A Nanobody Against a DUF6438 Domain-Containing Protein

The target is the DUF6438 domain-containing protein from Halanaerobium saccharolyticum, possibly one domain of it: MFKKISLERTACYGHCPIYKLDIFADGKVNYFGELFVRIEGFKSWQLSAESIEKLNEVIYKYDYFNIKEQMVTMMSSDSPSCITEIKMDDGRERKIKNDYGCNQWPLKLKAFENRIDKIVNSEQYVNEDE
The starting nanobody: QVQLQESGGGLVQPGGSLRLSCAASGSTFIILSEGWYRQTPGNQRELVATILSSGRIYYADSLKGRFTISRENAENTVYLQMNSLKPEDTAIYYCKYVIEFTDTIRETYWGQGTQVTVSS

Predicted structure:
């Protein structure tokens, strides 16, 4: 069971959304929109029990704590990063900075990161909805 | 707690220049970004310029190189140099600080607003 999930999306050369999510075991989500998001500033909401269960499922399904680095063969300074940090109730902790401008991490990590946003519906504050 | 002090606005003729400043003071904090926004009556506040802690700078496309954002880290002050001012630049200008206190708490602070009026 996770105790805390943090996800942060960083700047790129263009207009990439810059924001941070903090997700707690009780289902509280704290959002902070920094720039290039629909809603800047702080928002907080409560996840359903089903969404909390889905978050635990994807941590396991994507094997987050055992994802391994790959040999870097590409690098760009213009791309954003997604930074995840997950703390489990069993004491495991891991922090990964996934630089989208290089291939240090497998594509399943990016898929996992996108799944977190979908489960918590951060898009309600990040994306233009019309 | 953080307090912001804006200055530098006023009335100027078209083609003129103004320099806005915004100083942050208060308890120990880390500045994540500093920026300037502007707002006209009946419209949403719009981004003018932002400088991130990394030094990366963003400008609104509509400025066309007329405005320059800069900062002085020793004084926690951000500046907006506005050149070649046009009547369409008339607005209330707000500075914005994004600040991090103790590792996880982030807050946005807004200045009081500074009127800039460009008219002949």
């Amino acid at each position: 069971m996770f105790k805390k999930i943090s996800l942060e999306r960083t700047a790129c050369y263009g207009h990439c959304p810059i924001y941070k999510l903090d997700i707690f075991a009780d289902g509280k989500v704290n959002y902070f929109g920094e720039l290039f998001v629909r809603i800047e500033g702080f928002k907080s909401w409560q996840l359903s029990a089903e969404s909390i269960e889905k978050l635990n499922e994807v941590i396991y399904k994507y094997d987050y704590f055992n994802i391994k680095e790959q040999m870097v063969t590409m690098m760009s300074s213009d791309s954003p990063s997604c930074i995840t940090e997950i703390k489990m109730d069993d004491g495991r902790e891991r922090k990964i900075k996934n630089d989208y401008g290089c291939n240090q991490w497998p594509l399943k990590l990016k898929a996992f990161e996108n799944r977190i946003d979908k489960i918590v519906n951060s898009e309600q504050y990040v994306n233009e909805d019309e | 707690q953080v307090q912001l002090q804006e200055s530098g606005g006023g009335l100027v003729q078209p083609g003129g220049s103004l320099r806005l400043s915004c100083a942050a003071s208060g308890s120990t904090f880390i500045i994540l970004s500093e920026g300037w926004y502007r707002q006209t009556p009946g419209n949403q506040r719009e981004l003018v310029a932002t400088i991130l802690s990394s030094g990366r700078i963003y400008y609104a496309d509509s400025l066309k190189g007329r405005f320059t954002i800069s900062r002085e880290n020793a004084e926690n002050t951000v500046y907006l140099q506005m050149n070649s001012l046009k009547p369409e630049d008339t607005a209330i200008y707000y500075c914005k600080y994004v600040i991090e206190f103790t590792d996880t708490i982030r807050e946005t602070y807004w200045g009081q607003g500074t009127q800039v009026t460009v008219s002949s």

Structures and outcomes alike were computed, not measured, so experiments could disagree with any of them. Residues are numbered sequentially along each chain.

The first round brought two substitutions, L52R in CDR2 and R106D in CDR3. Together they were predicted to diminish binding greatly, and the template stayed as it was. Leu52 had made only light contact with the target's Ala11, Ile18 and Glu34. Arg106 had formed a salt bridge with the target's Glu8 and lain against Phe32, despite sitting near the like-charged Lys20. No reliable pose emerged for the variant, but Asp106 would probably have met Glu8 with the same negative charge.

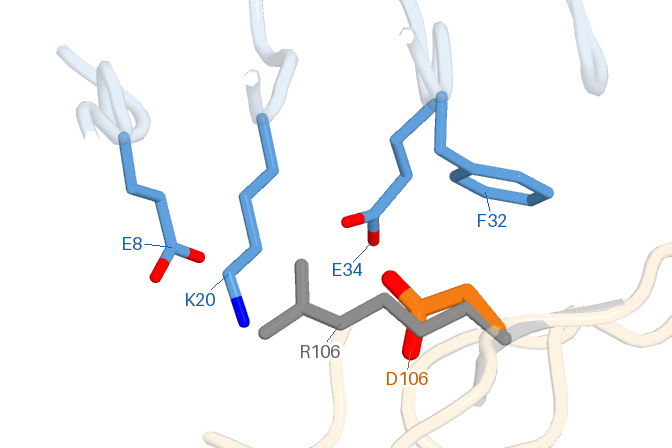
R106D near target residues Glu8, Lys20, Phe32 and Glu34, with the variant laid onto the earlier pose; the old side chain is gray, the new one orange and the target's residues blue. In every panel, a dashed line is a polar contact in that particular model; the description keeps to bonds found in a majority of the models.

The next round combined S33D in CDR1 with V98T and D103I in CDR3. This set, too, was predicted to diminish binding greatly, so the template was kept. Ser33 had hydrogen-bonded to the target's Glu34, Val98 had packed against Phe32 and Glu34, and Asp103 had lightly touched Lys20. The variant's own contacts could not be modelled reliably. A likely contributor is charge: Asp33 would have faced the acidic Glu34, while Ile103 gave up a negative charge near a lysine.

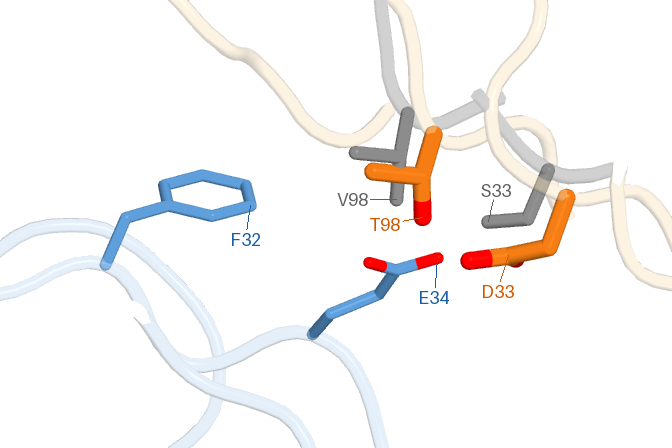
S33D and V98T, beside target residues Phe32 and Glu34.

S33Y, Y58I and E107W were then tried together, in CDR1, CDR2 and CDR3 respectively. Binding was again predicted to diminish greatly, and the template did not change. Tyr58 had hydrogen-bonded to the backbone of the target's Cys12 and packed on Leu35 and Phe36; Glu107 had only brushed Phe32. The model gave no dependable pose to compare. Isoleucine has neither a hydroxyl nor an aromatic ring, which may have cost the contacts of Tyr58, though the three changes cannot be separated.

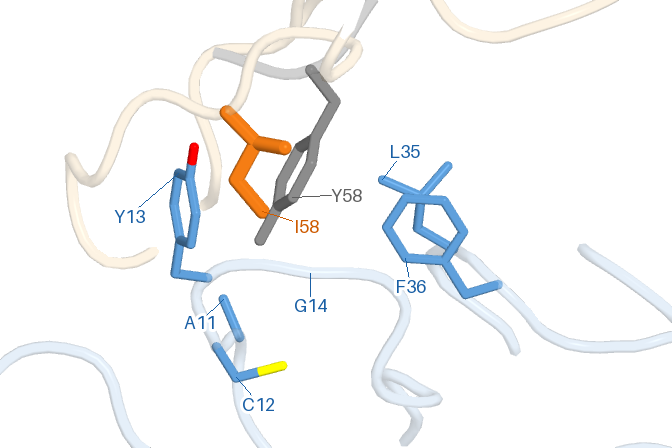
Y58I, with target residues Ala11, Cys12, Tyr13, Gly14, Leu35 and Phe36.

A single substitution followed in CDR3, T108L. It was predicted to boost binding, and Leu108 was carried forward in a new template. Thr108 had made slight contact with the target's Phe32 and Gly41, whereas Leu108 packed against Phe32 and Glu40. The larger, greasier side chain probably covered more of Phe32 than threonine could.

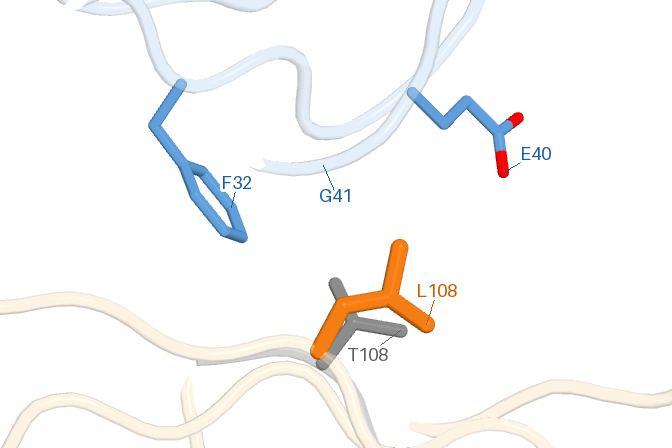
T108L, next to target residues Phe32, Glu40 and Gly41.

I31V, in CDR1, was also tested alone. It was predicted to leave binding about the same, and the template was retained. Neither isoleucine nor valine had a steady contact with the target here. The change removes a single methylene from a side chain that was not part of the interface, which fits the flat result.

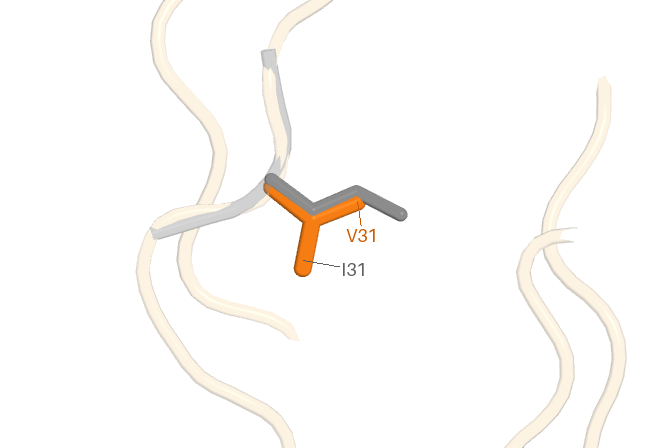
I31V in CDR1, where no target residue lies close enough to be drawn.

The following round paired S33R in CDR1 with K96R in CDR3. The pair was predicted to diminish binding greatly, and the template stood. Arg33 actually formed a salt bridge with the target's Glu34, and Arg96 kept both contacts of Lys96: a hydrogen bond to the backbone of Glu34 and a salt bridge with Glu40. Elsewhere, Thr50 and Tyr58 lost their packing on the target's Leu35. The bulk of arginine at position 33 may have disturbed these neighbors, offsetting the new charge pairing.

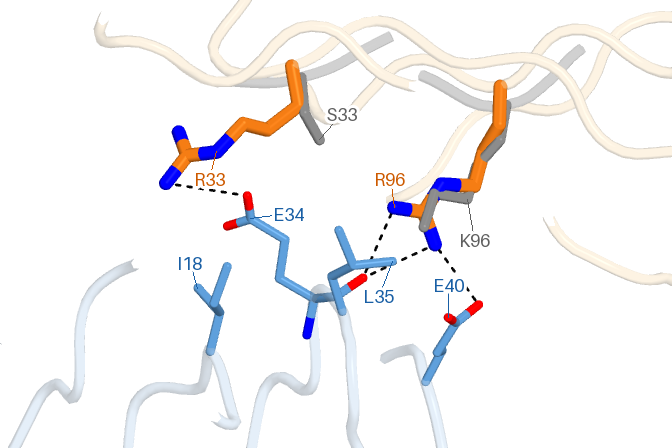
S33R and K96R, around target residues Ile18, Glu34, Leu35 and Glu40.

L32I in CDR1 was next combined with D103S and L108F in CDR3. Binding was predicted to diminish greatly, leaving the template unchanged. Phe108 still packed on the target's Phe32 and Glu40 and added Gly41, so its own contacts do not explain the loss. Ser103 touched Lys4 and Lys20 only lightly, where Asp103 had made a backbone hydrogen bond to Lys20. The binder's Tyr37 also lost its hydrogen bond to Glu40, and Arg56 its salt bridge with Asp78. Removing the negative charge beside two lysines may have contributed.

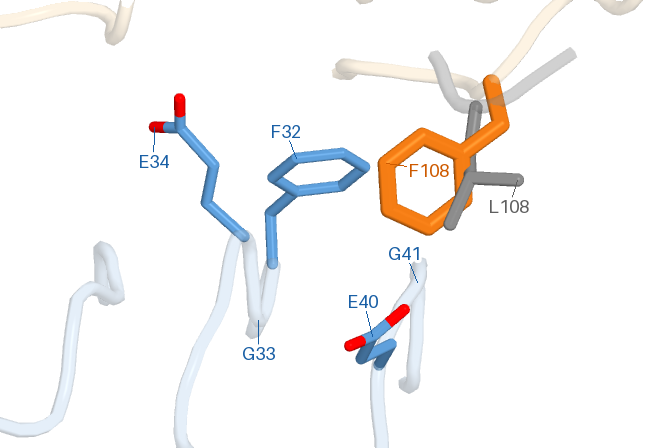
L108F, with target residues Phe32, Gly33, Glu34, Glu40 and Gly41.

Y58Q, in CDR2, was a lone substitution. It was predicted to diminish binding greatly, and the template was kept. Tyr58 had bonded to the backbone of the target's Cys12 and packed on both Leu35 and Phe36; Gln58 retained only the packing on Phe36. New contacts from Leu52 to Ile18 and from Arg56 to Tyr13 did not make up for this. Glutamine is polar, but it lacks the broad aromatic ring that suited this greasy patch, a probable reason for the drop.

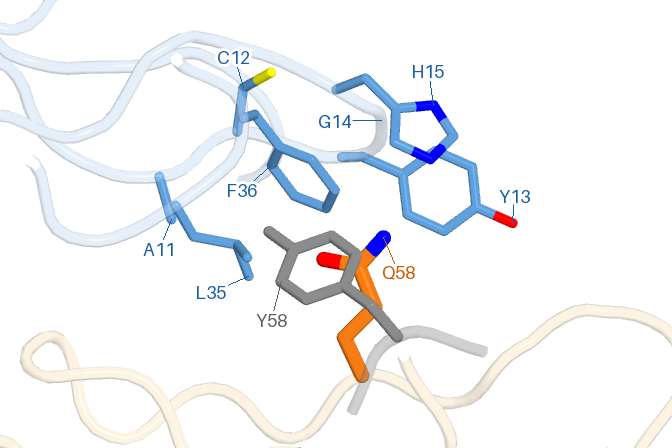
Y58Q, among target residues Ala11, Cys12, Tyr13, Gly14, His15, Leu35 and Phe36.

I57M in CDR2 then came with V98N and T102S in CDR3. The trio was predicted to boost binding, and all three entered the new template. Positions 57 and 102 had no steady target contact before or after. Asn98 kept the packing of Val98 on the target's Phe32 and Glu34 and added a hydrogen bond to the backbone of Glu34. Nearby, Asp103 gained a salt bridge with Lys4, and Thr104 packed on Asp22 and Phe24. The polar asparagine side chain plausibly helped, but the round does not isolate it.

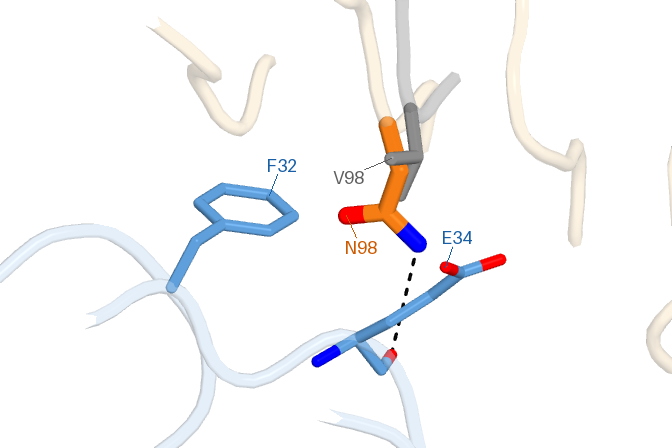
V98N, beside target residues Phe32 and Glu34.

T50Q in CDR2 and T104E in CDR3 made up the next round. They were predicted to leave binding about the same, and the template was not replaced. Gln50 packed on the target's Leu35 just as Thr50 had. Glu104 formed a salt bridge with Lys4, but the packing of Thr104 on Asp22 and Phe24 went, as did Asp103's salt bridge with Lys4 and its backbone hydrogen bond to Lys20. One acidic residue seems to have taken over the lysine from another, with little net gain.

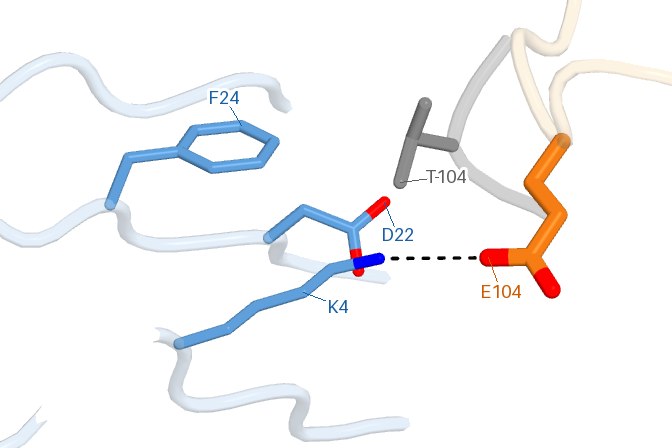
T104E, near target residues Lys4, Asp22 and Phe24.

S33Y returned, this time with L52E in CDR2. The combination was predicted to diminish binding greatly, and the template remained. Ser33 had hydrogen-bonded to the target's Glu34, and Leu52 had packed on Ile18. No trustworthy pose was available for the variant. Placing a charged glutamate where leucine had met a hydrophobic isoleucine is a likely mismatch, and tyrosine is far bulkier than serine.

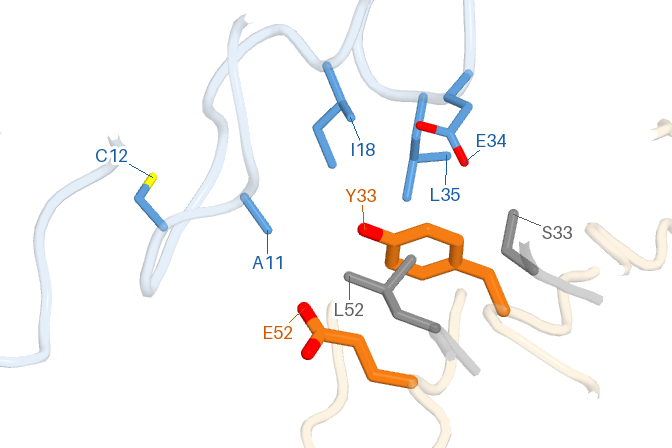
S33Y and L52E, with target residues Ala11, Cys12, Ile18, Glu34 and Leu35.

Two CDR2 substitutions, L52T and R56Y, were made together. They were predicted to diminish binding greatly, and the template carried on. Thr52 grazed the target's Glu34 and Leu35 instead of packing on Ile18, and Tyr56 lay on Ala11 in place of Arg56's salt bridge with Asp78. Ser53 gained hydrogen bonds to Glu34, while Asn98 lost its contacts with that residue. Tyrosine cannot replace the positive charge that had paired with Asp78, which may account for part of the loss.

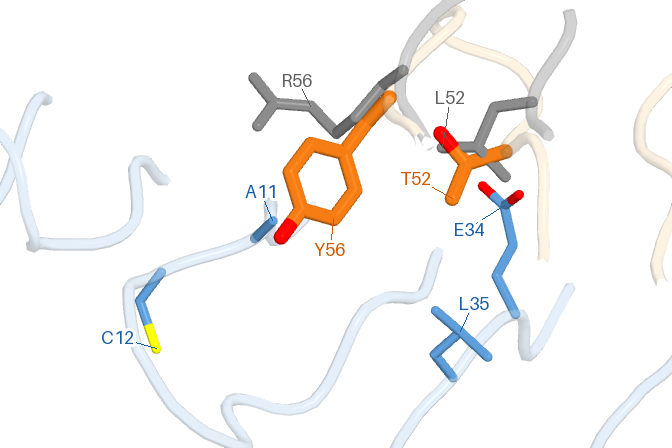
L52T and R56Y, near target residues Ala11, Cys12, Glu34 and Leu35, with the old binder laid onto the new pose.

L32V in CDR1 and N98K in CDR3 followed. Binding was predicted to diminish greatly, so the template held. Leu32 had touched the target's Phe32 and Glu34 lightly, and Asn98 had packed on both while bonding to the backbone of Glu34. The variant's pose was too uncertain to read. A lysine near Glu34 might look favorable on charge alone, so the available contacts do not explain the result.

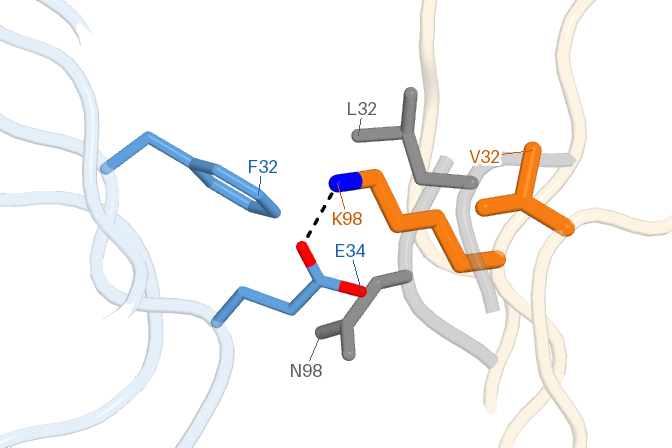
L32V and N98K, around target residues Phe32 and Glu34.

The next set was L52W and Y58V in CDR2 with D103Y in CDR3. It was predicted to diminish binding greatly, and the template was unaltered. Asp103 had formed salt bridges with the target's Lys4 and Lys20, Leu52 had packed on Ile18, and Tyr58 had held Cys12, Leu35 and Phe36. The new contacts could not be placed with confidence. Losing both the acidic charge at 103 and the aromatic ring at 58 probably hurt, in unknown proportion.

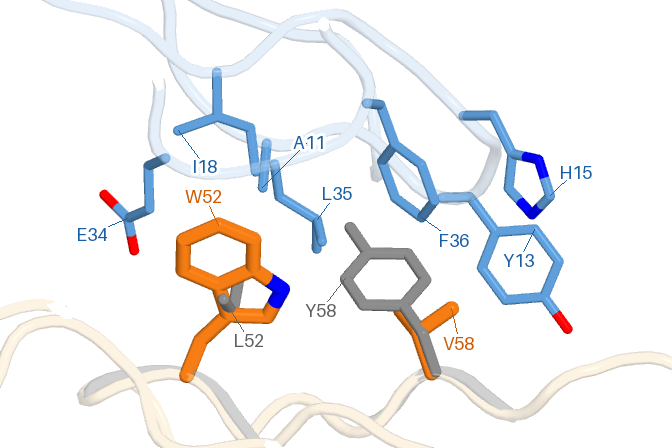
L52W and Y58V, with target residues Ala11, Tyr13, His15, Ile18, Glu34, Leu35 and Phe36; the variant is laid onto the earlier pose.

R56W in CDR2 was joined by I105L and L108P in CDR3. The three were predicted to diminish binding, plainly though less severely than many sets, and the template stayed. Trp56 packed on the target's Tyr13 but gave up the salt bridge with Asp78. Pro108 kept Phe32 and Gly41 but not Glu40, and Leu105 had no steady contact. Lys96 and Asn98 both lost hydrogen bonds to the backbone of Glu34. The missing positive charge at 56 is one plausible factor.

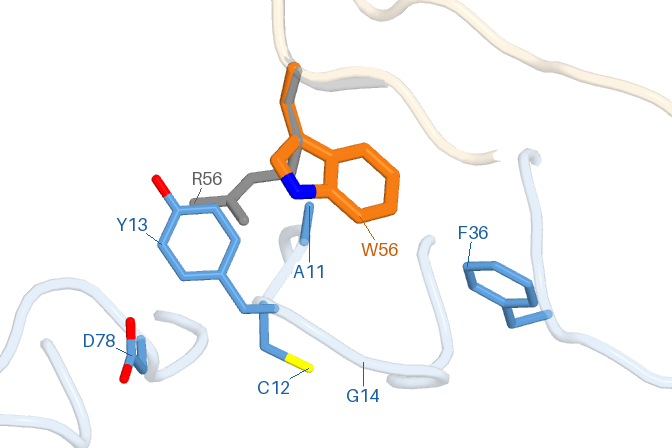
R56W, beside target residues Ala11, Cys12, Tyr13, Gly14, Phe36 and Asp78.

L32F was tried by itself in CDR1. It was predicted to diminish binding greatly, and the template was retained. Both side chains touched the target only lightly, Leu32 at Phe32 and Glu34, Phe32 of the binder at Glu34 alone. The larger effects lay elsewhere: Arg56 lost its salt bridge with the target's Asp78, and Thr104 its packing on Asp22. The bulkier ring may have fitted poorly and shifted its surroundings.

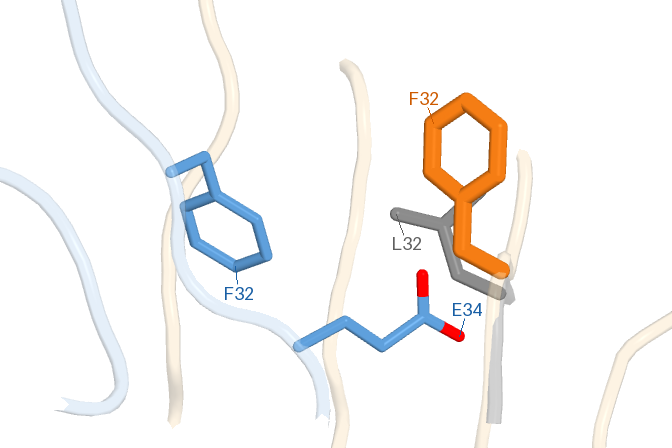
L32F in the binder, near target residues Phe32 and Glu34.

L32I in CDR1 and I105Y in CDR3 were introduced together. They were predicted to boost binding, and both joined the new template. Ile32 made only light contact with the target's Glu34. Tyr105 packed on Phe42, which Ile105 had not reached, and Thr104 gained packing on Lys4 and a backbone hydrogen bond to Asn30. Asn98 no longer packed on Glu34. An aromatic side chain meeting an aromatic target residue is a reasonable explanation, though the pair was not separated.

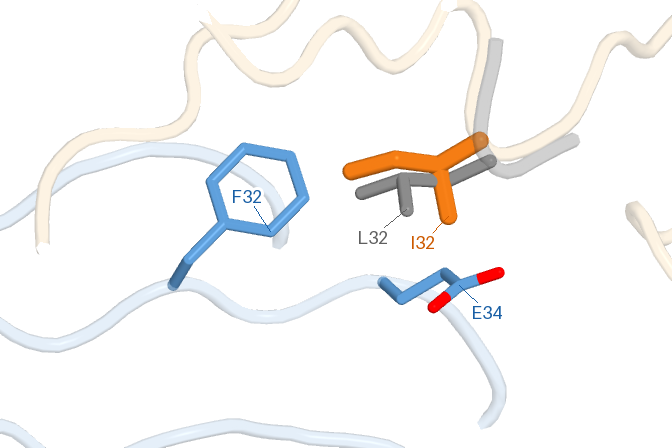
L32I, with target residues Phe32 and Glu34.

T104V and Y105L, adjacent in CDR3, formed another round. They were predicted to diminish binding, and the template was unchanged. Val104 kept the packing on the target's Lys4, Asp22 and Phe24 and the backbone hydrogen bond to Asn30, and Leu105 still packed on Phe42. The listed contacts therefore do not account for the drop; loss of the tyrosine ring may be involved.

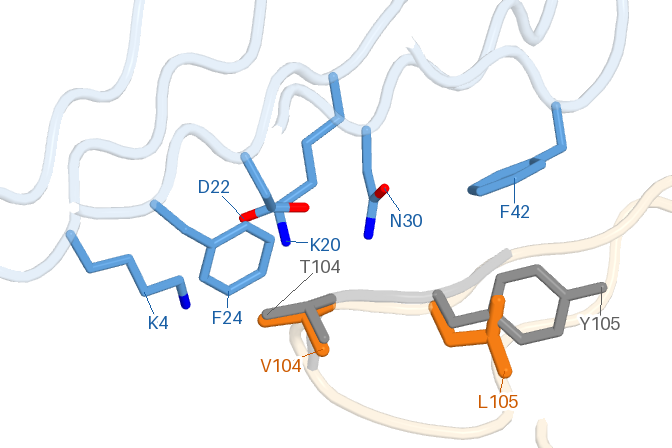
T104V and Y105L, around target residues Lys4, Lys20, Asp22, Phe24, Asn30 and Phe42.

The best design of the series was the template formed with L32I and I105Y, which also carried I57M, V98N, T102S and T108L. Its binding was predicted to be far better than that of the starting nanobody: QVQLQESGGGLVQPGGSLRLSCAASGSTFIIISEGWYRQTPGNQRELVATILSSGRMYYADSLKGRFTISRENAENTVYLQMNSLKPEDTAIYYCKYNIEFSDTYRELYWGQGTQVTVSS

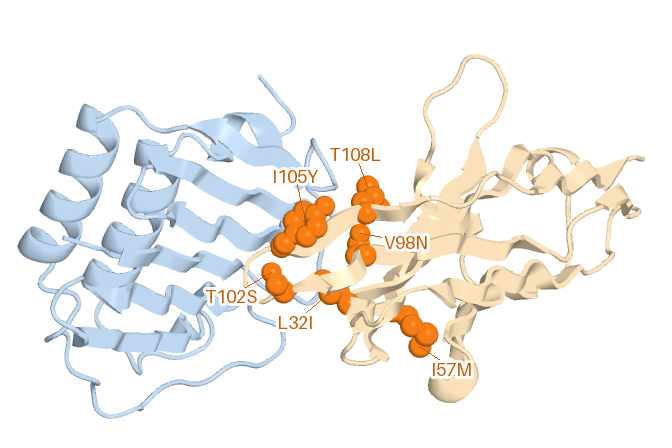
The whole complex, with the target pale blue, the binder pale orange and the side chains that differ from the start shown as orange spheres.

Taken together, the predictions favor a binder that matches a greasy surface ringed by charges. The clearest lessons come from substitutions made alone. Position 58 wants tyrosine, which reaches the target's Cys12 backbone, Leu35 and Phe36; glutamine fell well short. Position 108 favors leucine over threonine against Phe32, and proline or phenylalanine there appeared only in weaker sets. Position 32 does not tolerate phenylalanine, while isoleucine appeared in both a stronger and a weaker set.

Other lessons are less certain because changes came together. A small serine at 33, beside Glu34, is worth keeping, since aspartate, tyrosine and arginine all featured in much weaker sets. So is leucine at 52, where arginine, glutamate, threonine and tryptophan fared likewise. An acidic residue at 103 suits Lys4 and Lys20, and basic residues suit Glu40 at 96, Glu8 at 106 and, in several templates, Asp78 at 56. Asparagine at 98 and tyrosine at 105 both arrived in improved sets, facing the Glu34 backbone and Phe42. The predictions advise against putting like charges together, trading away the ring at 58, or adding bulk at 32 and 33. They also show that a new salt bridge does not guarantee a gain if neighboring contacts are lost.